Editing a minibinder against a bacterial mRNA interferase

Target, mRNA interferase: MVTRFEIYFVEFDPTKGSENNKTRPGVILSPDEMNNALNTVIIAPLTSTLKNYPSRIDCKVESKKGQIALDQLRCVDKSRLKKRLAILSENEQTEVLEVLRQMFSK

Starting binder: QGAEAEAALALDEFFEFAMELIRSEEYSPEEKREIIEIRAEAAREKLRSLGAEEDLPVLEEMFRYLAKKLEKLENQ

In silico complex, binder last:
Amino acid sequence: MVTRFEIYFVEFDPTKGSENNKTRPGVILSPDEMNNALNTVIIAPLTSTLKNYPSRIDCKVESKKGQIALDQLRCVDKSRLKKRLAILSENEQTEVLEVLRQMFSK
Amino acid sequence: QGAEAEAALALDEFFEFAMELIRSEEYSPEEKREIIEIRAEAAREKLRSLGAEEDLPVLEEMFRYLAKKLEKLENQ
Repeated sequence: MVTRFEIYFVEFDPTKGSENNKTRPGVILSPDEMNNALNTVIIAPLTSTLKNYPSRIDCKVESKKGQIALDQLRCVDKSRLKKRLAILSENEQTEVLEVLRQMFSK
Repeated sequence: QGAEAEAALALDEFFEFAMELIRSEEYSPEEKREIIEIRAEAAREKLRSLGAEEDLPVLEEMFRYLAKKLEKLENQ
């Protein structure tokens, strides 16, 4: 069972049976109703390449500075979620929801 | 980002809208079903226009789940 705002190591690039050393952190953004019912989750990658975009939210994971990249949202099968790392802070969660809502209205 | 990210956003928006609608007391279950069907068709067309047909099964899975929730409301 996975929960919204949890951070996992995620296999974003399914190289199909080759070396699996390209896992990257991602934040679960799909609501828990979806997380509990479907085999797919919606995630945003975490990146250390910092950009000044409205779709980027500053975050810290295990003392490392980064950004949640809402401009790179993806649907991902749960089988590609490898290891749970952390959960976003309450402030980070609030910021994510605010920006996500702004991105919807079009 | 582009098409893949836009498709994921559209799906997230659809599902969150539908869950908020289901929790609302403003509409009957039949009205909710009708609204969700219209929004699902709009989401389907959006995914097709983006070339994101690989995500259509996710939308259909969402819709099946939502239909079951509405059926529970109708049966009380």

Every structure and every effect on binding described here is a computed prediction, not a measurement.

1. Flag on E13R+E61Q: a large predicted affinity loss. In the starting binder, Glu13 on helix 1 rests against the target's Phe104, and Glu61 on helix 3 against its Leu38. The edits reverse one negative charge and remove another. This candidate can't be placed on the target with confidence, so there are no new contacts to compare, and neither edit can be singled out. The starting binder remains the parent sequence.

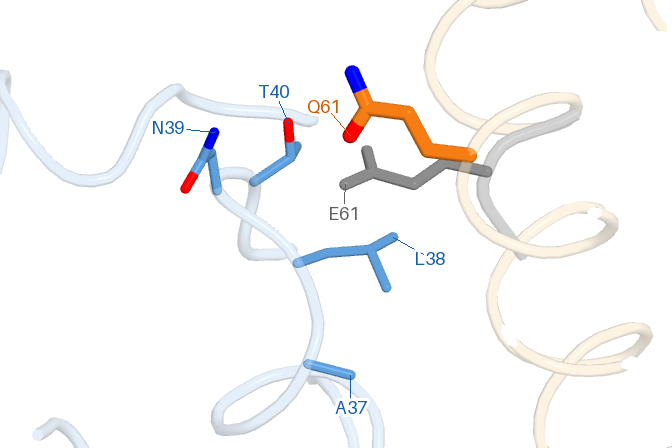
E61Q near target Ala37, Leu38, Asn39 and Thr40, with the old side chain in gray, the new one in orange and target residues in blue. In every panel, a dashed line is a polar contact in that particular model; the text follows the consensus of the predictions, so the two can differ.

2. Under P29F+E61D, predicted binding to the target is better. Binder position 29, on helix 2, has no lasting contact with the target as either proline or phenylalanine. Asp61 is a carbon shorter than glutamate but keeps both the charge and the contact with the target's Leu38. The contacts don't explain the gain or say which edit earns it. Both go into the parent sequence.

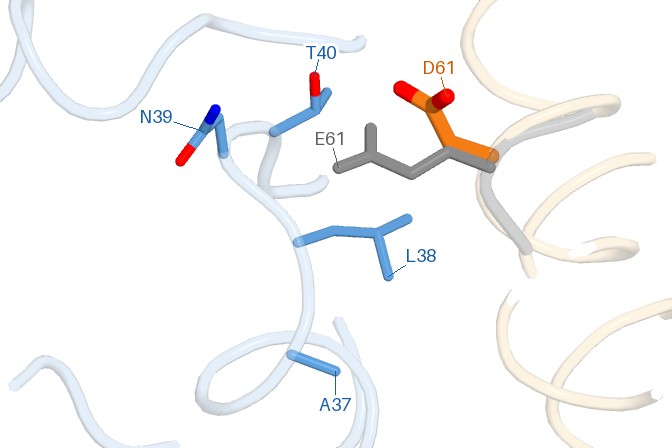
E61D beside target Ala37, Leu38, Asn39 and Thr40.

3. Let's talk about Q1S+M19L. The pair is predicted to help binding. At the binder's N-terminus, Gln1 only grazes the target's Asp71, and Ser1 makes no consistent contact. On helix 1, Leu19 keeps methionine's contact with target Glu33 and adds Pro31, while the binder's Tyr65 and Lys69 also settle against Glu33. A branched, less flexible side chain may fit well against the proline ring, though the two edits aren't tested apart. Both are carried forward.

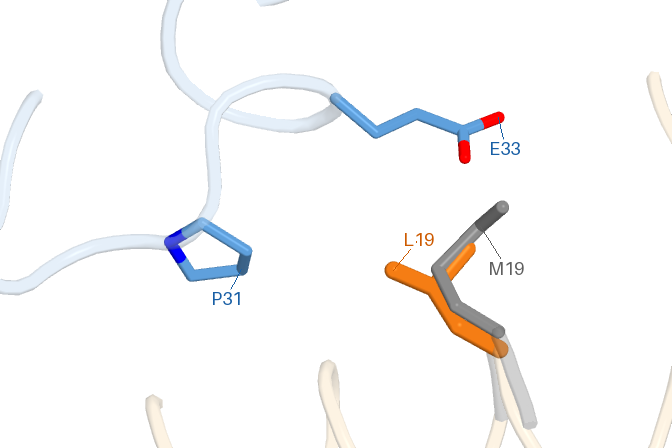
M19L next to target Pro31 and Glu33.

4. E4I+A5Y leaves the modelled binder about as sticky toward the target as the parent sequence. Near the start of helix 1, Ile4 trades glutamate's salt bridge with target Arg74 for simple packing. Tyr5 spreads beyond alanine's partner, target Gln72, onto Asp71, Leu73 and Met103. Meanwhile, target Glu33 loses its hydrogen bond from the binder's Tyr65 and its salt bridge and packing with Lys69. The gains and losses may simply cancel, and neither edit is kept.

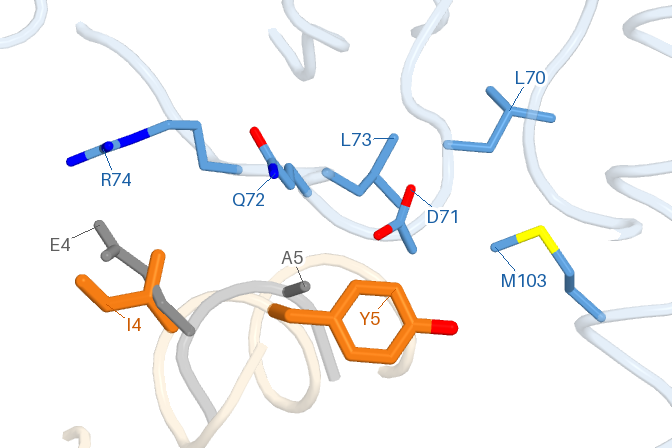
E4I and A5Y with target Asp71, Gln72, Leu73, Arg74 and Met103.

5. Flag on A8G+E16Q: a large drop in predicted affinity. Ala8, on binder helix 1, sits against the target's Leu73 and Arg74, whereas Gly8 only brushes target Ile42. Glycine removes the packing methyl group and also tends to destabilize helices. Further along that helix, Gln16 keeps target Pro31 but loses glutamate's salt bridge to Arg4 and its contact with Phe104. The bridge from binder Arg23 to target Glu33 goes too. Either edit could contribute, and both are dropped.

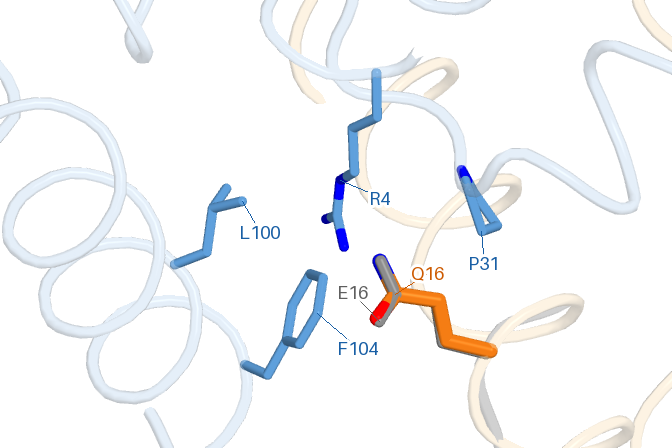
E16Q among target Arg4, Pro31, Leu100 and Phe104.

6. Under E16W, computed binding is worse. The binder's Trp16 still reaches the target's Arg4, Pro31 and Phe104, but the salt bridge to Arg4 becomes mere packing. My inference is that this spot prefers a side chain able to accept a hydrogen bond from arginine, which tryptophan does poorly. The bulk of its double ring could also be awkward. The parent sequence keeps Glu16.

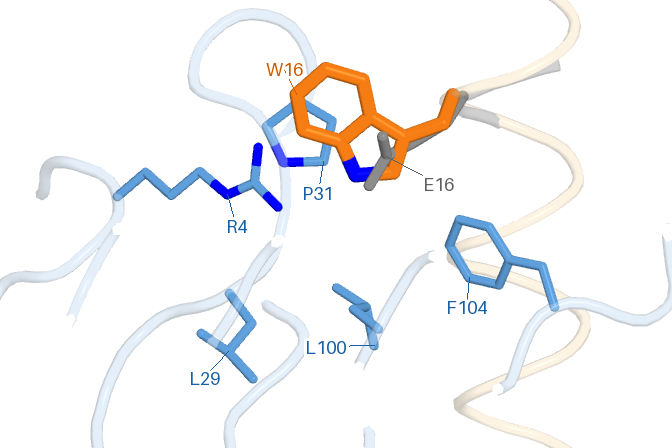
E16W with target Arg4, Leu29, Pro31, Leu100 and Phe104.

7. Let's talk about F15T+V58T. It hurts predicted binding. Phe15 on binder helix 1 covers the target's Pro31, Glu33 and Met34, while the smaller Thr15 reaches only Pro31. On helix 3, Thr58 has roughly valine's shape and still meets target Thr40. The binder's Arg23 also loses its salt bridge to target Glu33. Losing the ring's broad nonpolar face looks the likelier cause, but this pair can't establish that. Neither edit stays.

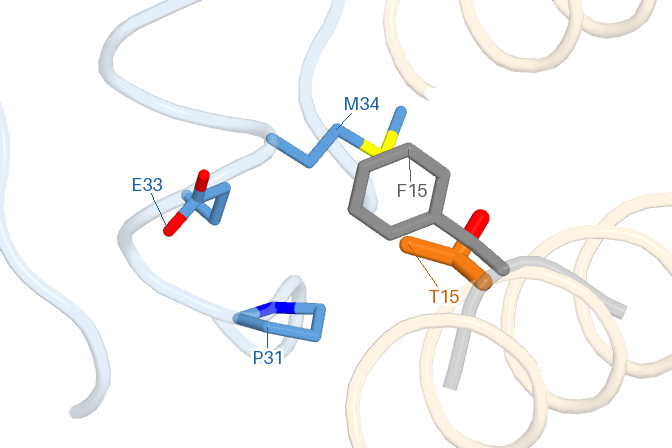
F15T facing target Pro31, Glu33 and Met34.

8. A8L+R23Y is predicted to make the binder far less sticky toward the target. In the parent sequence, Ala8 lies against target Leu73 and Arg74, and Arg23, later in helix 1, forms a salt bridge with target Glu33. The candidate has no reliable bound arrangement to inspect. Leucine may be too large for alanine's space, and tyrosine lacks the charge for the bridge, so there are two plausible causes. The pair is discarded.

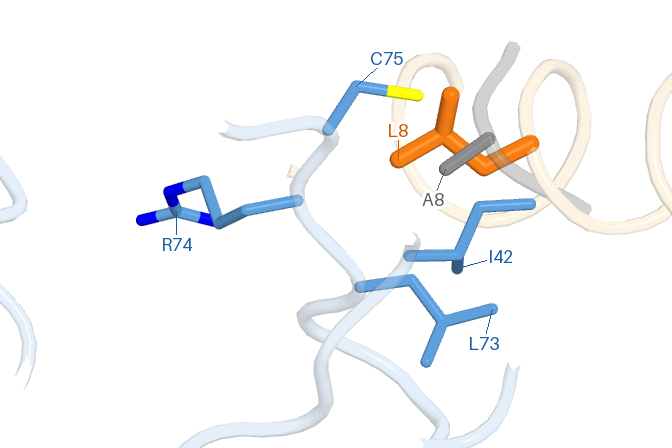
A8L against target Ile42, Leu73, Arg74 and Cys75.

9. Flag on A5D+E13F: predicted affinity falls sharply. The binder's Asp5 touches the target's Asp71 and Leu73 as well as Gln72, and Phe13 meets target Phe104 just as glutamate does. On helix 3, binder Asp61 loses target Leu38. Putting one carboxylate beside another at Asp71 could be repulsive, although the ring at position 13 may share the blame. Touching more residues is no guarantee of a better fit, and the parent sequence stands.

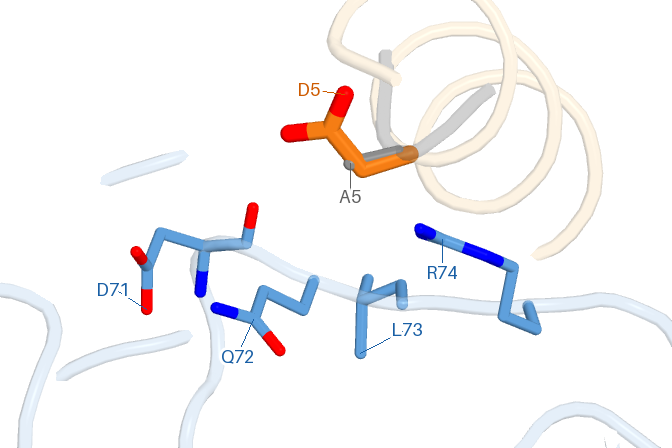
A5D near target Asp71, Gln72, Leu73 and Arg74.

10. Under E13D, binding is expected to be weaker. The binder's Asp13 keeps the negative charge and still touches target Phe104. The differences lie elsewhere: binder Ala5 gains target Leu73, but Glu16 loses target Phe104 and Arg23 loses its bridge to target Glu33. Aspartate is shorter and less suited to helices than glutamate, so it may disturb how helix 1 sits. Glu13 stays.

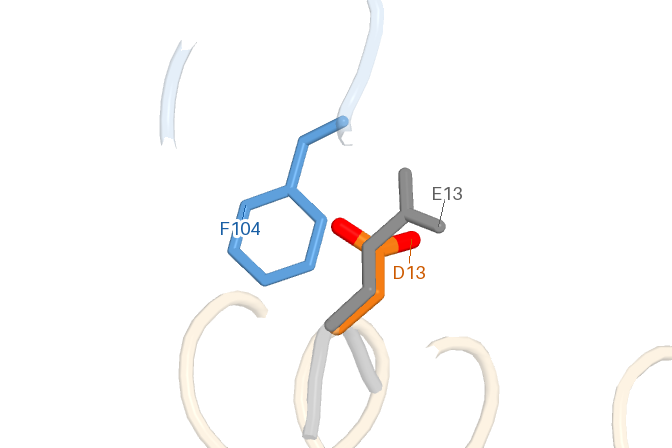
E13D beside target Phe104.

11. Let's talk about F15E. It does heavy damage to predicted binding. The binder's Phe15 lies across target Pro31, Glu33 and Met34, and with glutamate there, no dependable complex emerges. Presumably a carboxylate is a poor cover for proline and methionine, and it may repel Glu33 as well. This single edit fits the threonine candidate in suggesting that position 15 needs a large nonpolar side chain. Phe15 is retained.

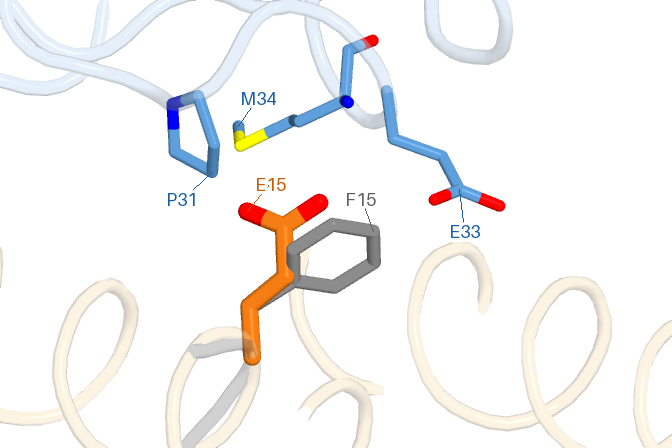
F15E, laid onto the pose of the parent sequence, with target Pro31, Glu33 and Met34.

12. With A8L+D61E, the modelled binder is much less sticky toward the target. Again there is no trustworthy placement, so the parent sequence's contacts, Ala8 with target Leu73 and Arg74 and Asp61 with target Leu38, have no counterparts to examine. Glu61 merely restores a residue that the starting binder accommodates. Leu8 is common to this candidate and candidate 8, which makes crowding at position 8 the natural suspect. Neither edit is adopted.

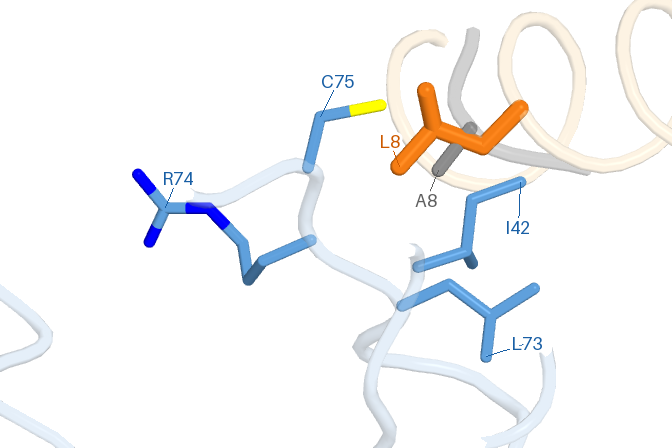
A8L amid target Ile42, Leu73, Arg74 and Cys75.

13. Flag on D12L: a predicted affinity gain. Asp12, in the middle of binder helix 1, holds a charge against the target's nonpolar Ile42 and Phe104. Leu12 keeps both contacts and adds target Leu100. The likely benefit is that a hydrophobic side chain now fills a hydrophobic patch, with no carboxylate to strip of water. The gain comes even though binder Glu16 loses target Phe104, and target Glu33 loses the hydrogen bond from binder Tyr65 and the packing from Lys69. Leu12 joins the parent sequence.

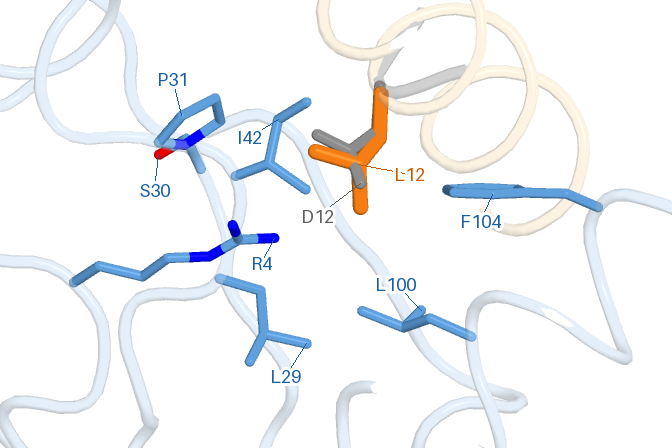
D12L with surrounding target residues, including Ile42, Leu100 and Phe104.

14. Under V58I, predicted binding is essentially unaffected. On binder helix 3, Ile58 keeps valine's contact with target Thr40, and with one more carbon it also reaches target Cys75. There seems to be room for a slightly larger branched side chain here, but little reward for filling it. The parent sequence keeps Val58.

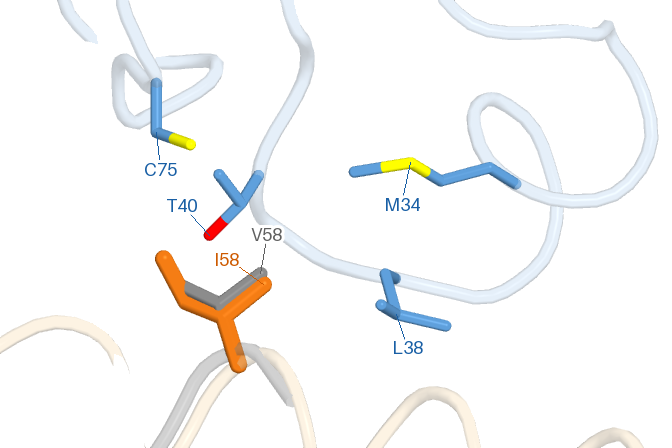
V58I near target Met34, Leu38, Thr40 and Cys75.

15. Let's talk about L9Y+E16Y. It makes little difference to computed binding. On binder helix 1, Tyr9 preserves leucine's packing with target Leu73, Met103 and Phe104 and hydrogen bonds to the backbone of the last two. Tyr16 replaces the salt bridge to target Arg4 with a hydrogen bond, forms another to the target's Leu29 backbone, and lies against Pro31 and Phe104. Binder Leu12 gains target Leu29 and Ser30 but loses Leu100. The new hydrogen bonds may only repay those these groups would make with water. Neither edit is taken up.

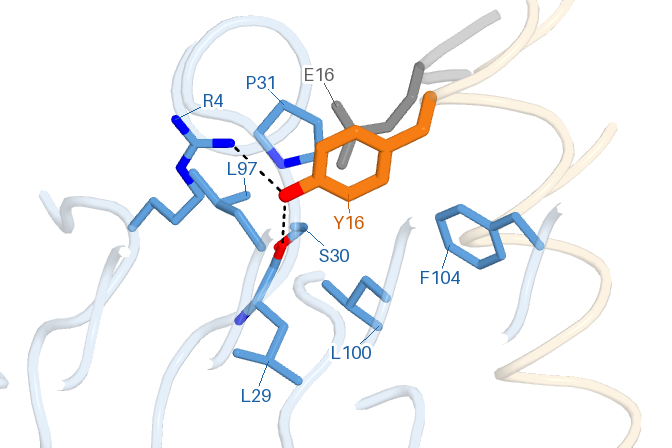
E16Y with target Arg4, Leu29, Ser30, Pro31 and Phe104.

16. E16Q leaves the binder's predicted stickiness toward the target about the same. The binder's Gln16 hydrogen bonds to target Arg4 in place of the salt bridge, keeps Pro31 and picks up Phe104. So the charge appears dispensable when a polar link to Arg4 survives, consistent with the tyrosine and tryptophan results. This also points toward A8G as the main problem in candidate 5, though that candidate has Asp12 and the comparison is imperfect. Glu16 stays.

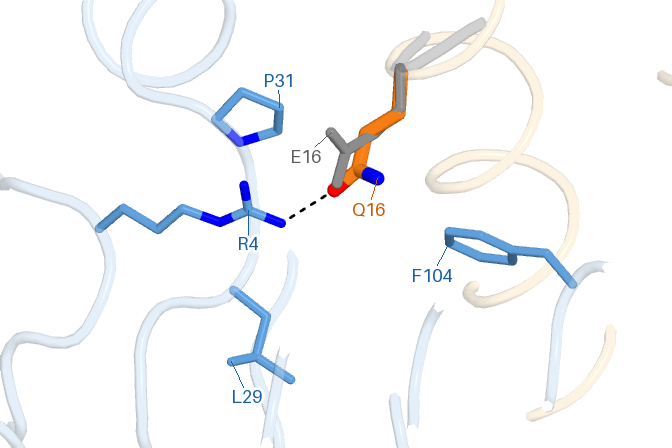
E16Q with target Arg4, Leu29, Pro31 and Phe104.

The best design overall is candidate 13, which carries Q1S+D12L+M19L+P29F+E61D relative to the start. It is predicted to bind far better than the starting binder, and its interface is modelled with confidence.

Final binder: SGAEAEAALALLEFFEFALELIRSEEYSFEEKREIIEIRAEAAREKLRSLGAEEDLPVLEDMFRYLAKKLEKLENQ

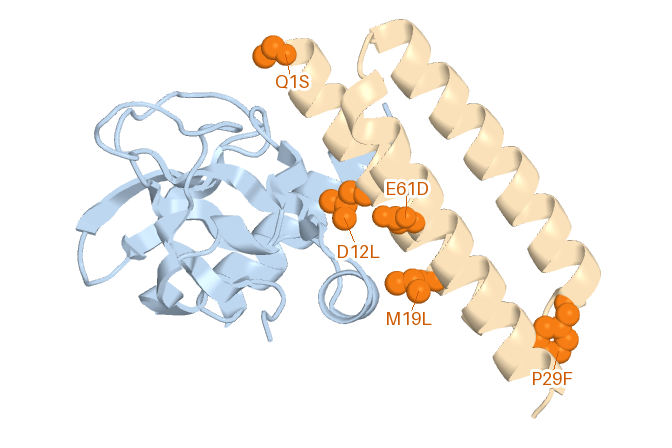
The whole final complex, with the target in pale blue, the binder in pale orange and the side chains that differ from the start as orange spheres.

For this target, the predictions favor a nonpolar face on binder helix 1, with each side chain sized to its spot. Position 12 does better with leucine than aspartate against the target's Ile42, Leu100 and Phe104, and position 15 wants a large hydrophobe such as phenylalanine over target Pro31, Glu33 and Met34. Binder Ala8 appears to be the right size for target Leu73 and Arg74. Beside these, binder Leu9 covers target Leu73, Met103 and Phe104, and Leu19 meets target Pro31 and Glu33.

Around that core, the predictions favor glutamate at binder position 13 and a hydrogen bond acceptor for target Arg4 at position 16, where glutamate and glutamine do about equally well. Binder Arg23 pairs with target Glu33, a bridge missing from several weaker candidates. Helix 3 supplies the flank, with valine or isoleucine at 58 on target Thr40, Asp61 on target Leu38, Met62 on target Met34, and Tyr65 on target Glu33 and Ala37.

On the evidence of single edits, the binder should avoid charged residues like Asp12 and Glu15 in the core, aspartate at 13 and tryptophan at 16. Paired edits also argue, less firmly, against glycine or leucine at 8, threonine at 15, aspartate at 5, and arginine or phenylalanine at 13. Extra contacts alone don't reliably improve predicted binding, and the clearest gain comes from replacing a charge with a hydrophobe where the target is itself nonpolar.